Side chains for a minibinder against ZapB

The surface covered by this binder was a long helical face of the cell division protein ZapB from Sphingomonas, where a stripe of leucines and alanines ran between arginines and other polar side chains. The binder, an 81-residue minibinder, laid two helices along it.

Target sequence: MRAMMTDERLISTIERIERALVRLESRNGARSAGDPAVVEALGQLQVRYDRLAEREQRLRERATAALDRLTALIDQQKAG

Starting binder sequence: SMSLKELLKLAQKTLKAAQQFTANIGKIITALNKEADSLLKKAKGPADKKAIIKKYAAKFKNVLKALDANSKKLSKVLSQL

Computed backbone of the complex, before any changes:
């Protein structure tokens, strides 16, 4: 229900970040490659993303398992 | 235009929001399972049971769609860093 509205705002925010990063990389690519502080910050950001992706995959598995359980209950009634 | 430092802060803020979204989805899945189990236990017959199953299956499908949409957008943003 209304819980999915947070999803739309999050997606919009991510898209704005994507556009800004693309513009910045186009203008500052060589500087990013040379700055150790920027390289470390990007690395830490990548680690956090990887962990978030793993958590999202586990949530997807949980929701899929719930769907499979409900589908099996319907199939069990039909098969009987 | 944004400085690189400002861009990194905004990316961190976006990741925190995505983490909070993910935590909220986890709570929703837990609540949906609990609600479905309770209603199925109290169901009065096969027709009642089937209606409950259809309702909650639709809700889980919406959860999967939201996760897929969020995952695609986040992956795209962060793969460009």
């Amino acid at each position: 229900m209304r819980a999915m509205m947070t999803d739309e705002r999050l997606i919009s925010t991510i898209e704005r970040i994507e556009r800004a990063l693309v513009r910045l990389e186009s203008r500052n690519g060589a500087r990013s490659a040379g700055d150790p502080a920027v390289v470390e910050a990007l690395g830490q950001l990548q680690v956090r993303y990887d962990r978030l992706a793993e958590r999202e995959q586990r949530l997807r598995e949980r929701a899929t398992a719930a769907l499979d359980r409900l589908t099996a209950l319907i199939d069990q009634q039909k098969a009987g | 235009s944004m400085s690189l430092k400002e861009l990194l802060k905004l990316a961190q803020k976006t990741l925190k929001a995505a983490q909070q979204f993910t935590a909220n989805i986890g709570k929703i899945i837990t609540a949906l399972n609990k609600e479905a189990d309770s209603l199925l236990k109290k169901a009065k017959g096969p027709a009642d049971k089937k209606a409950i199953i259809k309702k909650y299956a639709a809700k889980f499908k919406n959860v999967l769609k939201a996760l897929d949409a969020n995952s695609k957008k986040l992956s795209k943003v962060l793969s460009q860093l």

All structures and binding outcomes described here came from prediction, and none was measured.

At the start, the binder's first helix followed the target from about Ala41 to Arg69, and its second ran back from target Gln77 toward Leu45. Both also touched the target's N-terminal region. Each variant was made from the running best, initially the starting design, and compared with it. Changes always refer to binder residues.

1. Ser1Ala + Ile29Val altered a terminal serine that hydrogen-bonded to target Arg27 and a first-helix isoleucine that rested on target Leu59 and Arg62. The variant came out behind in the prediction and was dropped. It could not be placed reliably on the target. Losing the hydroxyl, shortening the hydrophobic side chain, or both may have been responsible.

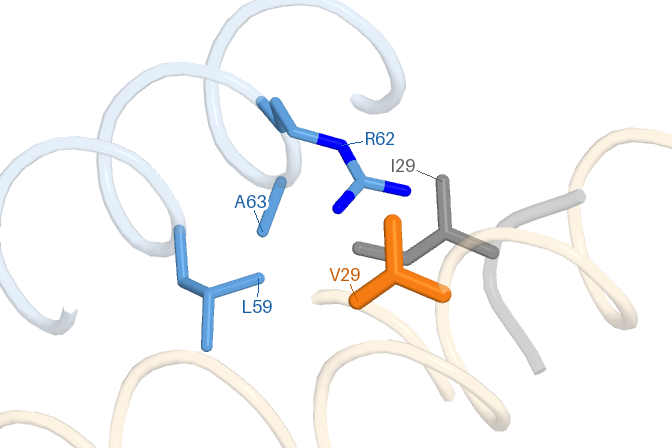
Ile29Val beside target Leu59, Arg62 and Ala63, with the old side chain gray, the new one orange and target residues blue. Throughout, dashed lines are the polar contacts of just the one model drawn; a bond that most other predictions lack is treated as absent in the text.

2. Leu8Ile + Ile53Tyr changed one residue in each helix. Leu8 had touched target Ala41 and Leu42, and Ile53 target Leu70, Leu73 and Ile74. The pair came out ahead in the prediction and became the running best. In a shifted pose, Ile8 met target Leu42 and Leu45, while Tyr53 kept its predecessor's partners. The broad ring may have covered that hydrophobic patch better, although neither change was tested alone.

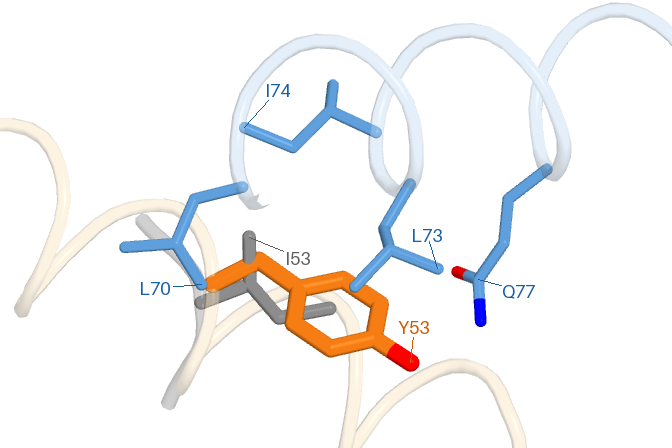
Ile53Tyr with target Leu70, Leu73, Ile74 and Gln77.

3. Lys16Arg + Phe60Tyr + Lys61Tyr + Asp68Ala mainly affected the second helix. Phe60 had lain against target Ala63, Ala66 and Leu70, and Lys61 against target Leu67. Asp68 had formed salt bridges with target Arg9 and Arg60, while Lys16 had no steady partner. The prediction put this variant far behind, with no dependable binding arrangement. Lost salt bridges or a hydroxyl forced into a nonpolar site were both plausible causes.

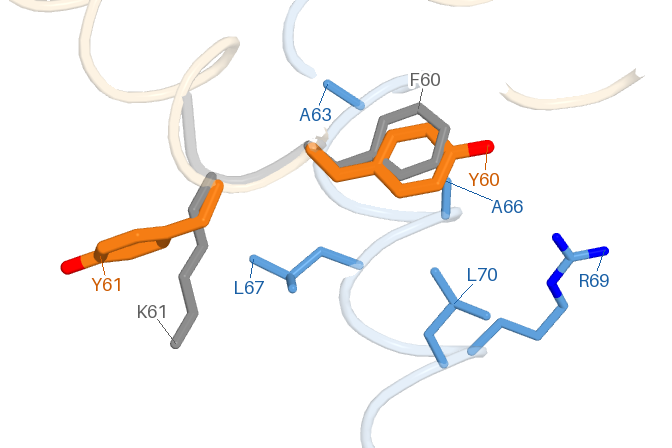
Phe60Tyr and Lys61Tyr overlaid on the earlier pose, near target Ala63, Ala66, Leu67 and Leu70.

4. Ile8Lys + Gln12Trp + Pro46Asn + Asp68Trp reached both ends of the interface. Ile8 had contacted target Leu42 and, like Gln12, target Leu45. The Pro46 backbone had hydrogen-bonded to target Gln77, and Asp68 had paired with target Arg9 and Arg60. This set fell far behind in the prediction, and its contacts could not be established. A charge among leucines, two bulky rings and the missing carboxylate could each have contributed.

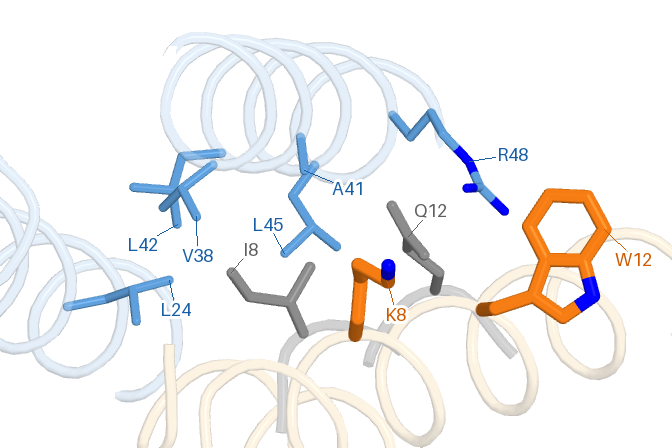
Ile8Lys and Gln12Trp overlaid on the earlier pose, near target Ala41, Leu42, Leu45 and Arg48.

5. Thr22Asn + Ala57Lys replaced a first-helix threonine on target Leu52 and Leu59 and a second-helix alanine on target Leu70. The variant came out about level and was not kept. Both new residues retained those partners, and Lys57 added a hydrogen bond to target Thr71, while binder Lys54 lost touch with target Ile74. Small gains and losses may have cancelled.

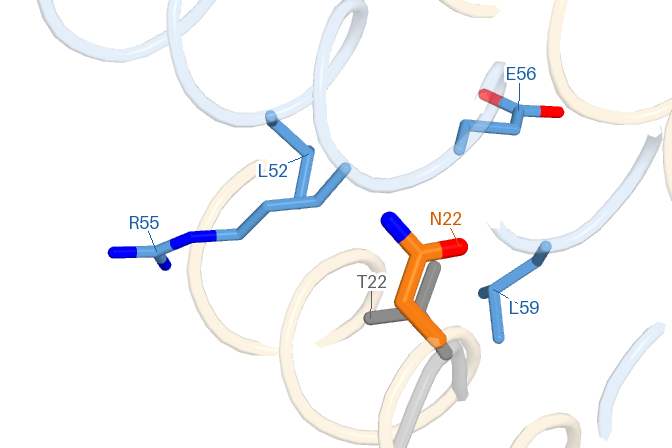
Thr22Asn among target Leu52, Arg55, Glu56 and Leu59.

6. Ala57Asn + Asp68Gln put amides in place of the alanine on target Leu70 and the aspartate paired with target Arg9 and Arg60. In the prediction it came out far behind, without a trustworthy pose. Glutamine can hydrogen-bond but cannot form a salt bridge. Since position 57 had tolerated lysine and every variant lacking Asp68 had fared badly, the lost charge was the likelier explanation.

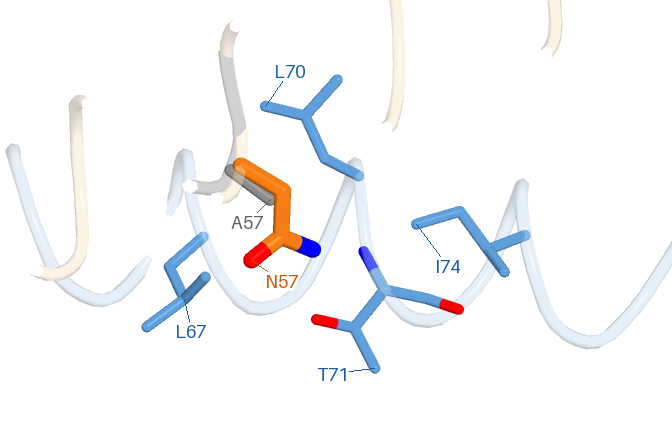
Ala57Asn overlaid on the earlier pose, near target Leu67, Leu70, Thr71 and Ile74.

7. Thr22Lys + Asp37Leu changed two first-helix residues. Thr22 had touched target Leu52 and Leu59, whereas Asp37 had no lasting contact in the running best. The variant landed far behind in the prediction. No clear pose emerged, but a lysine at position 22 would have brought positive charge close to leucines and target Arg55, probably a poor match. An effect of Asp37Leu could not be excluded.

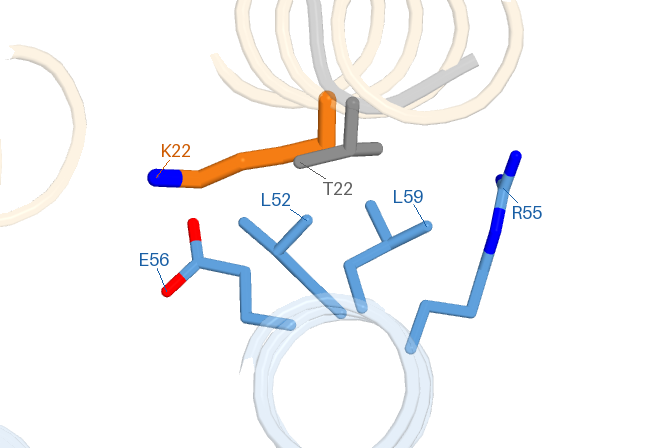
Thr22Lys overlaid on the earlier pose, near target Leu52, Arg55, Glu56 and Leu59.

8. Leu67Glu + Leu78Tyr replaced two second-helix leucines, the first on target Leu59 and Arg60, the second on target Ile17. The prediction left this pair far behind. The pose moved, and Tyr78 met target Gln46 and Tyr49. Glu67 made hydrogen bonds with target Arg60 but also sat near target Glu56. Repulsion between the acids and the loss of hydrophobic surface may have outweighed the new bonds.

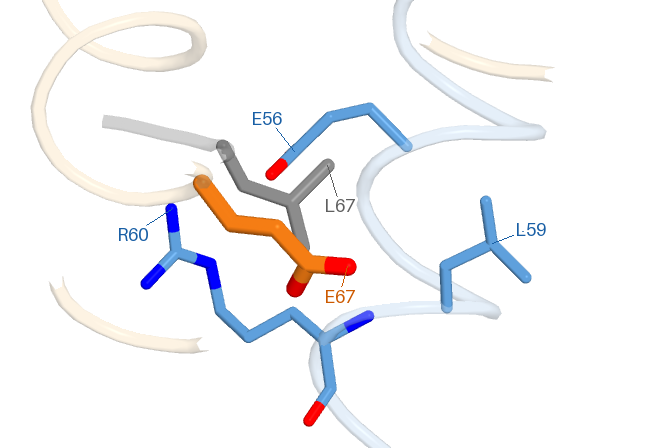
Leu67Glu beside target Glu56, Leu59 and Arg60.

9. Pro46Ser + Lys49Ala altered the beginning of the second helix, where the Pro46 backbone had bonded to target Gln77 and Lys49 had only grazed it. The variant came out far behind in the prediction and had no reliable placement. Such modest contacts did not readily explain the loss. Proline often suits the first turn of a helix, so its role may have been structural.

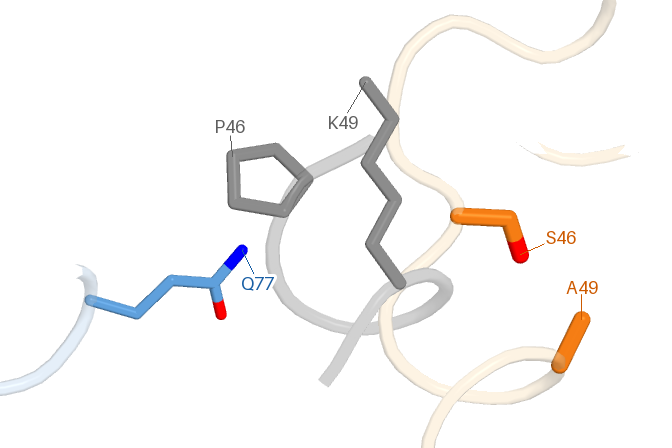
Pro46Ser and Lys49Ala overlaid on the earlier pose, near target Gln77.

10. Gln19Glu + Lys50Leu changed one residue per helix. Gln19 had brushed target Arg48, Leu52 and Arg55, and Lys50 had just reached target Ile74, Gln77 and Lys78. The prediction placed the variant ahead, and both changes were carried forward. Glu19 formed a salt bridge with target Arg48 and rested on target Leu52, while Leu50 settled against target Ile74 and Gln77. Charge pairing, added hydrophobic contact, or both probably helped.

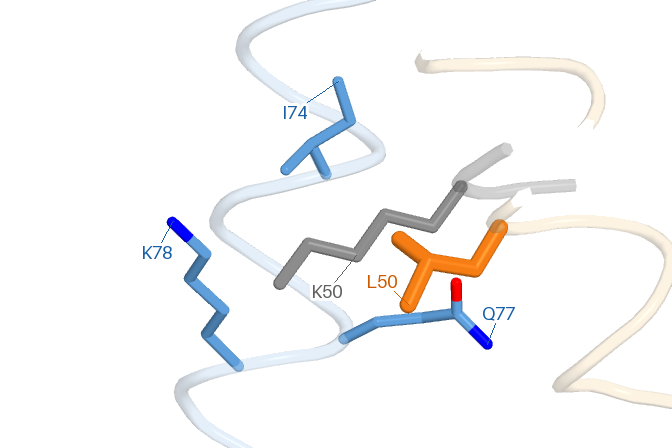
Lys50Leu with target Ile74, Gln77 and Lys78.

11. Gln12Arg + Thr22Asn + Leu74Val + Ser75Lys involved both helices. Gln12 had touched target Leu45, Thr22 target Leu52, Arg55 and Leu59, and Leu74 target Tyr49; Ser75 had hydrogen-bonded to target Thr13. This set came out ahead in the prediction and became the running best. Val74 reached target Tyr49 and Leu52, Asn22 kept target Leu59, and Arg12 and Lys75 made only glancing contacts. The pose shifted, bringing binder Ile8 onto target Ala41 and binder Ala18 onto target Leu52. Better overall seating was a plausible reason, with no single change isolated.

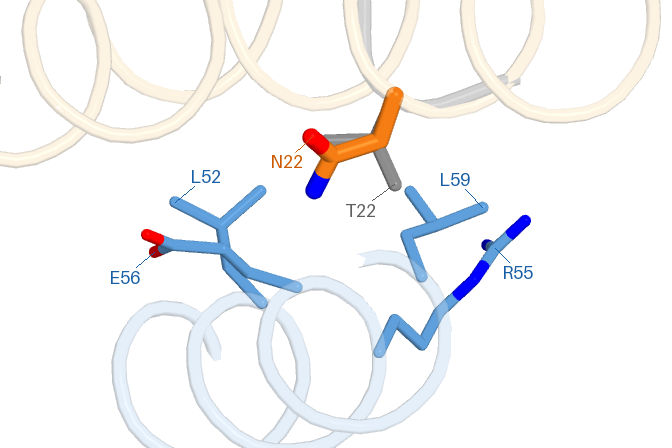
Thr22Asn with target Leu52, Arg55, Glu56 and Leu59, the old binder overlaid on the new pose.

12. Leu7Ser + Lys65Glu changed a residue in each helix, neither in steady contact with the target by then. The result was about level, so the running best stood. The new side chains also found no partner, which probably explained the tolerance, although binder Leu81 lost its contact with target Leu42.

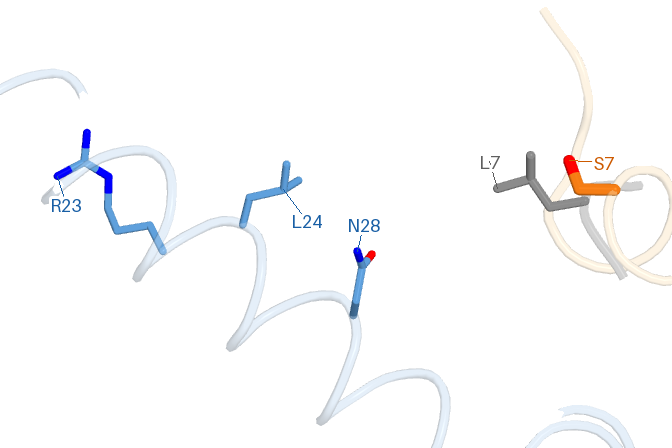
Leu7Ser with target Arg23, Leu24 and Asn28.

13. Ala11Leu + Leu15Lys altered neighboring turns of the first helix. Ala11 had sat on target Leu45, and Leu15 on target Arg48 and Tyr49. The variant finished far behind in the prediction. Leu11 touched target Leu45 and Tyr49, but Lys15 held no steady contact. The displaced binder also lost the Glu19 salt bridge and the hydrogen bond from its Ser71 to target Glu56. Repulsion from target Arg48 or crowding at position 11 may have unseated it.

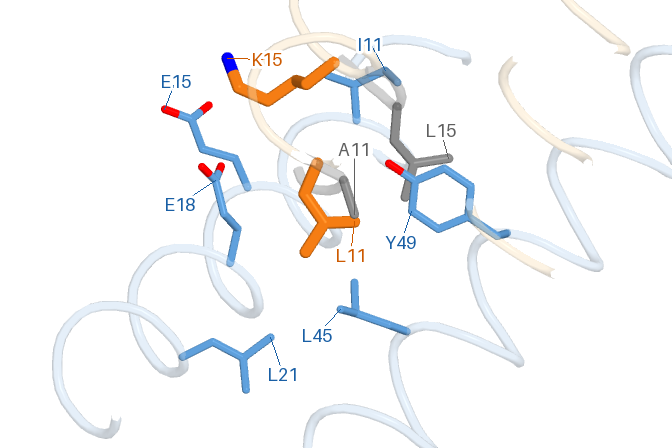
Leu15Lys and Ala11Leu with target residues including Leu21, Leu45 and Tyr49.

14. Thr14Tyr + Lys61Asp replaced a first-helix threonine with no regular partner and a second-helix lysine lying against target Leu67. This pair came out far behind in the prediction. In an altered pose, Tyr14 reached target Ile17, while Asp61 hardly met target Leu67. Aspartate lacks lysine's long hydrocarbon stem and is less favorable in helices, which may have mattered, though the new ring could also have moved the binder.

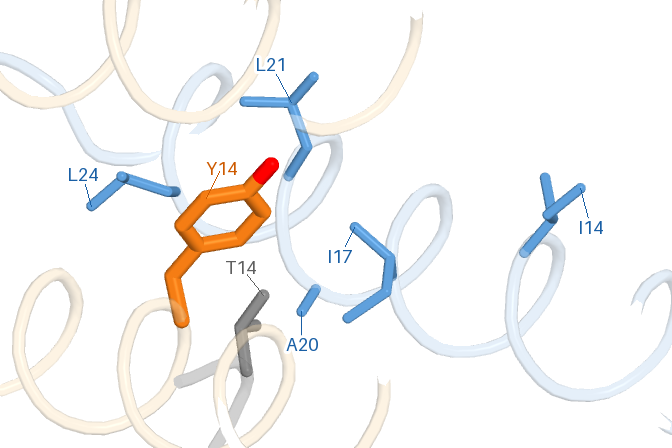
Thr14Tyr near target Ile14, Ile17, Ala20 and Leu21.

15. Met2Leu + Ser79Lys changed residues near the binder's two ends, neither with a lasting target contact. The prediction had the variant roughly even with the running best, and it was set aside. Although the pose shifted, both positions stayed out of the interface, presumably leaving little to gain or lose.

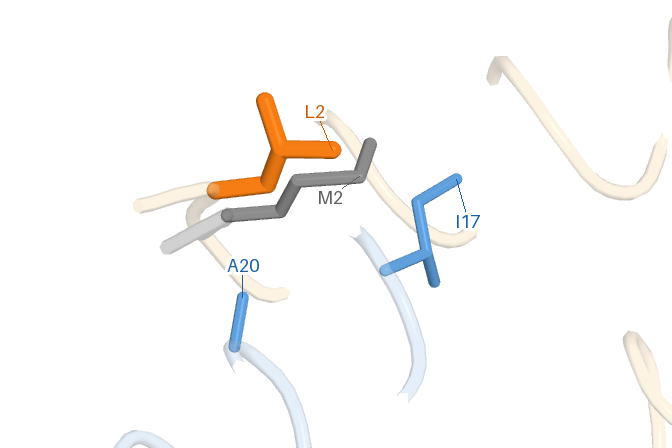
Met2Leu with target Ile17 and Ala20.

16. Lys16Glu + Gln80Lys replaced a first-helix lysine that skimmed target Arg48 and a second-helix glutamine without a steady partner. The variant came out about level and was not retained. Glu16 still only skimmed the arginine, and Lys80 remained free. An opposite charge nearby apparently added little when no salt bridge formed.

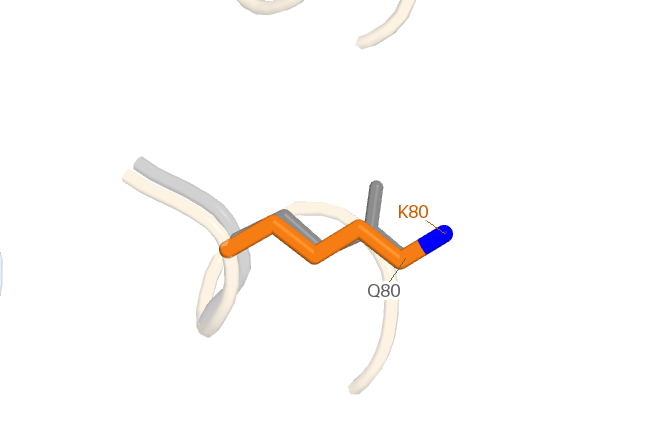
Gln80Lys, with no target residue close enough to be drawn.

17. Ser3Phe + Ile29Leu + Lys59Arg + Gln80Met included one interface residue, Ile29, which lay on target Leu59 and Arg62. The outcome was about even, leaving the running best in place. Leu29 kept those partners and added target Ala63, the Met80 backbone bonded to target Arg31, and Phe3 and Arg59 made no stable contact. Leucine seemed an adequate substitute of the same size.

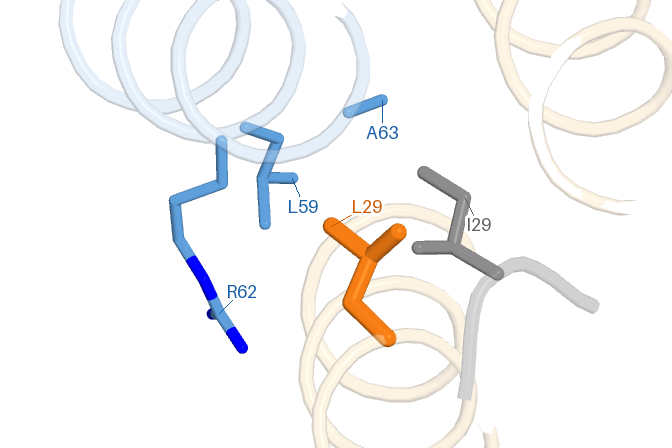
Ile29Leu beside target Leu59, Arg62 and Ala63.

18. Ala17Tyr + Ser71Thr changed a first-helix alanine with no steady partner and a second-helix serine hydrogen-bonded to target Glu56. The variant came out behind in the prediction and was dropped. Thr71 preserved the bond, Tyr17 found no partner, and the pose shifted. The contacts did not account for the decline.

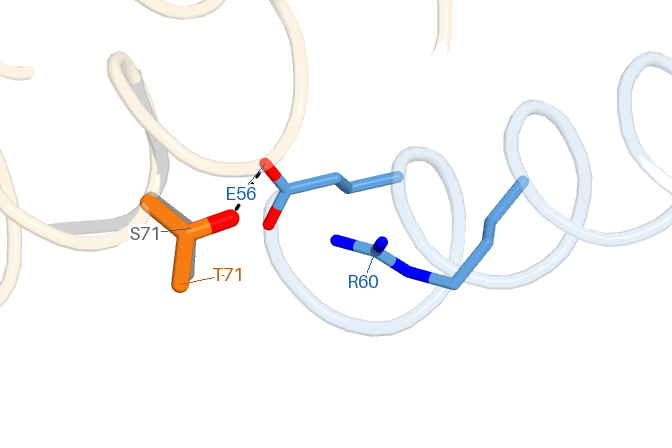
Ser71Thr beside target Glu56 and Arg60.

The overall best was variant 11, which came out far ahead of the starting design in the prediction and had a confidently modelled interface. It carried Leu8Ile + Gln12Arg + Gln19Glu + Thr22Asn + Lys50Leu + Ile53Tyr + Leu74Val + Ser75Lys.

Final binder sequence: SMSLKELIKLARKTLKAAEQFNANIGKIITALNKEADSLLKKAKGPADKLAIYKKYAAKFKNVLKALDANSKKVKKVLSQL

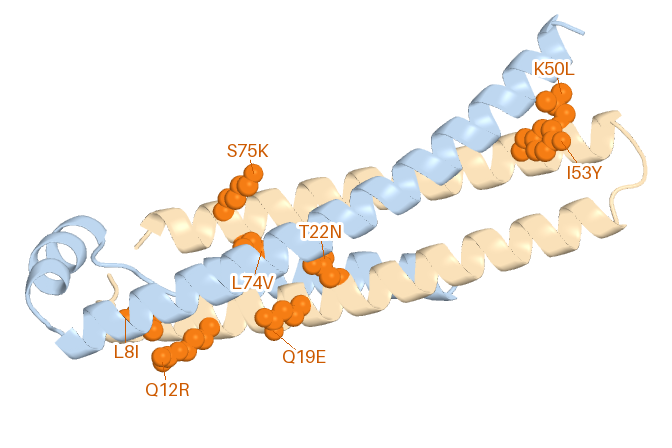
The whole final complex, with the target pale blue, the binder pale orange and side chains that differ from the start as orange spheres.

Against this target, the predictions favored continuous hydrophobic cover of the leucine stripe. At one end, binder Ile8, Ala11, Leu15, Val74 and Leu78 covered the target from Ala41 to Leu52. In the middle, binder Ile25, Leu67 and isoleucine or leucine at position 29 met target Leu59, with binder Leu64 on target Ala63. At the other end, binder Leu50 and the rings of Tyr53 and Phe60 covered the patch around target Leu70 and Ile74.

Along the edges, the predictions favored acids positioned to form salt bridges: binder Glu19 with target Arg48, and binder Asp68 with target Arg60. They also favored keeping a small neutral polar residue at binder position 22, proline at 46, a long side chain at 61 and serine at 71, facing target Glu56.

The disfavored variants included those that removed Asp68 or Pro46, or placed a charge on the hydrophobic face at binder positions 8, 15, 22 or 67. Because changes always came in groups, each of these preferences remained an inference about predicted binding.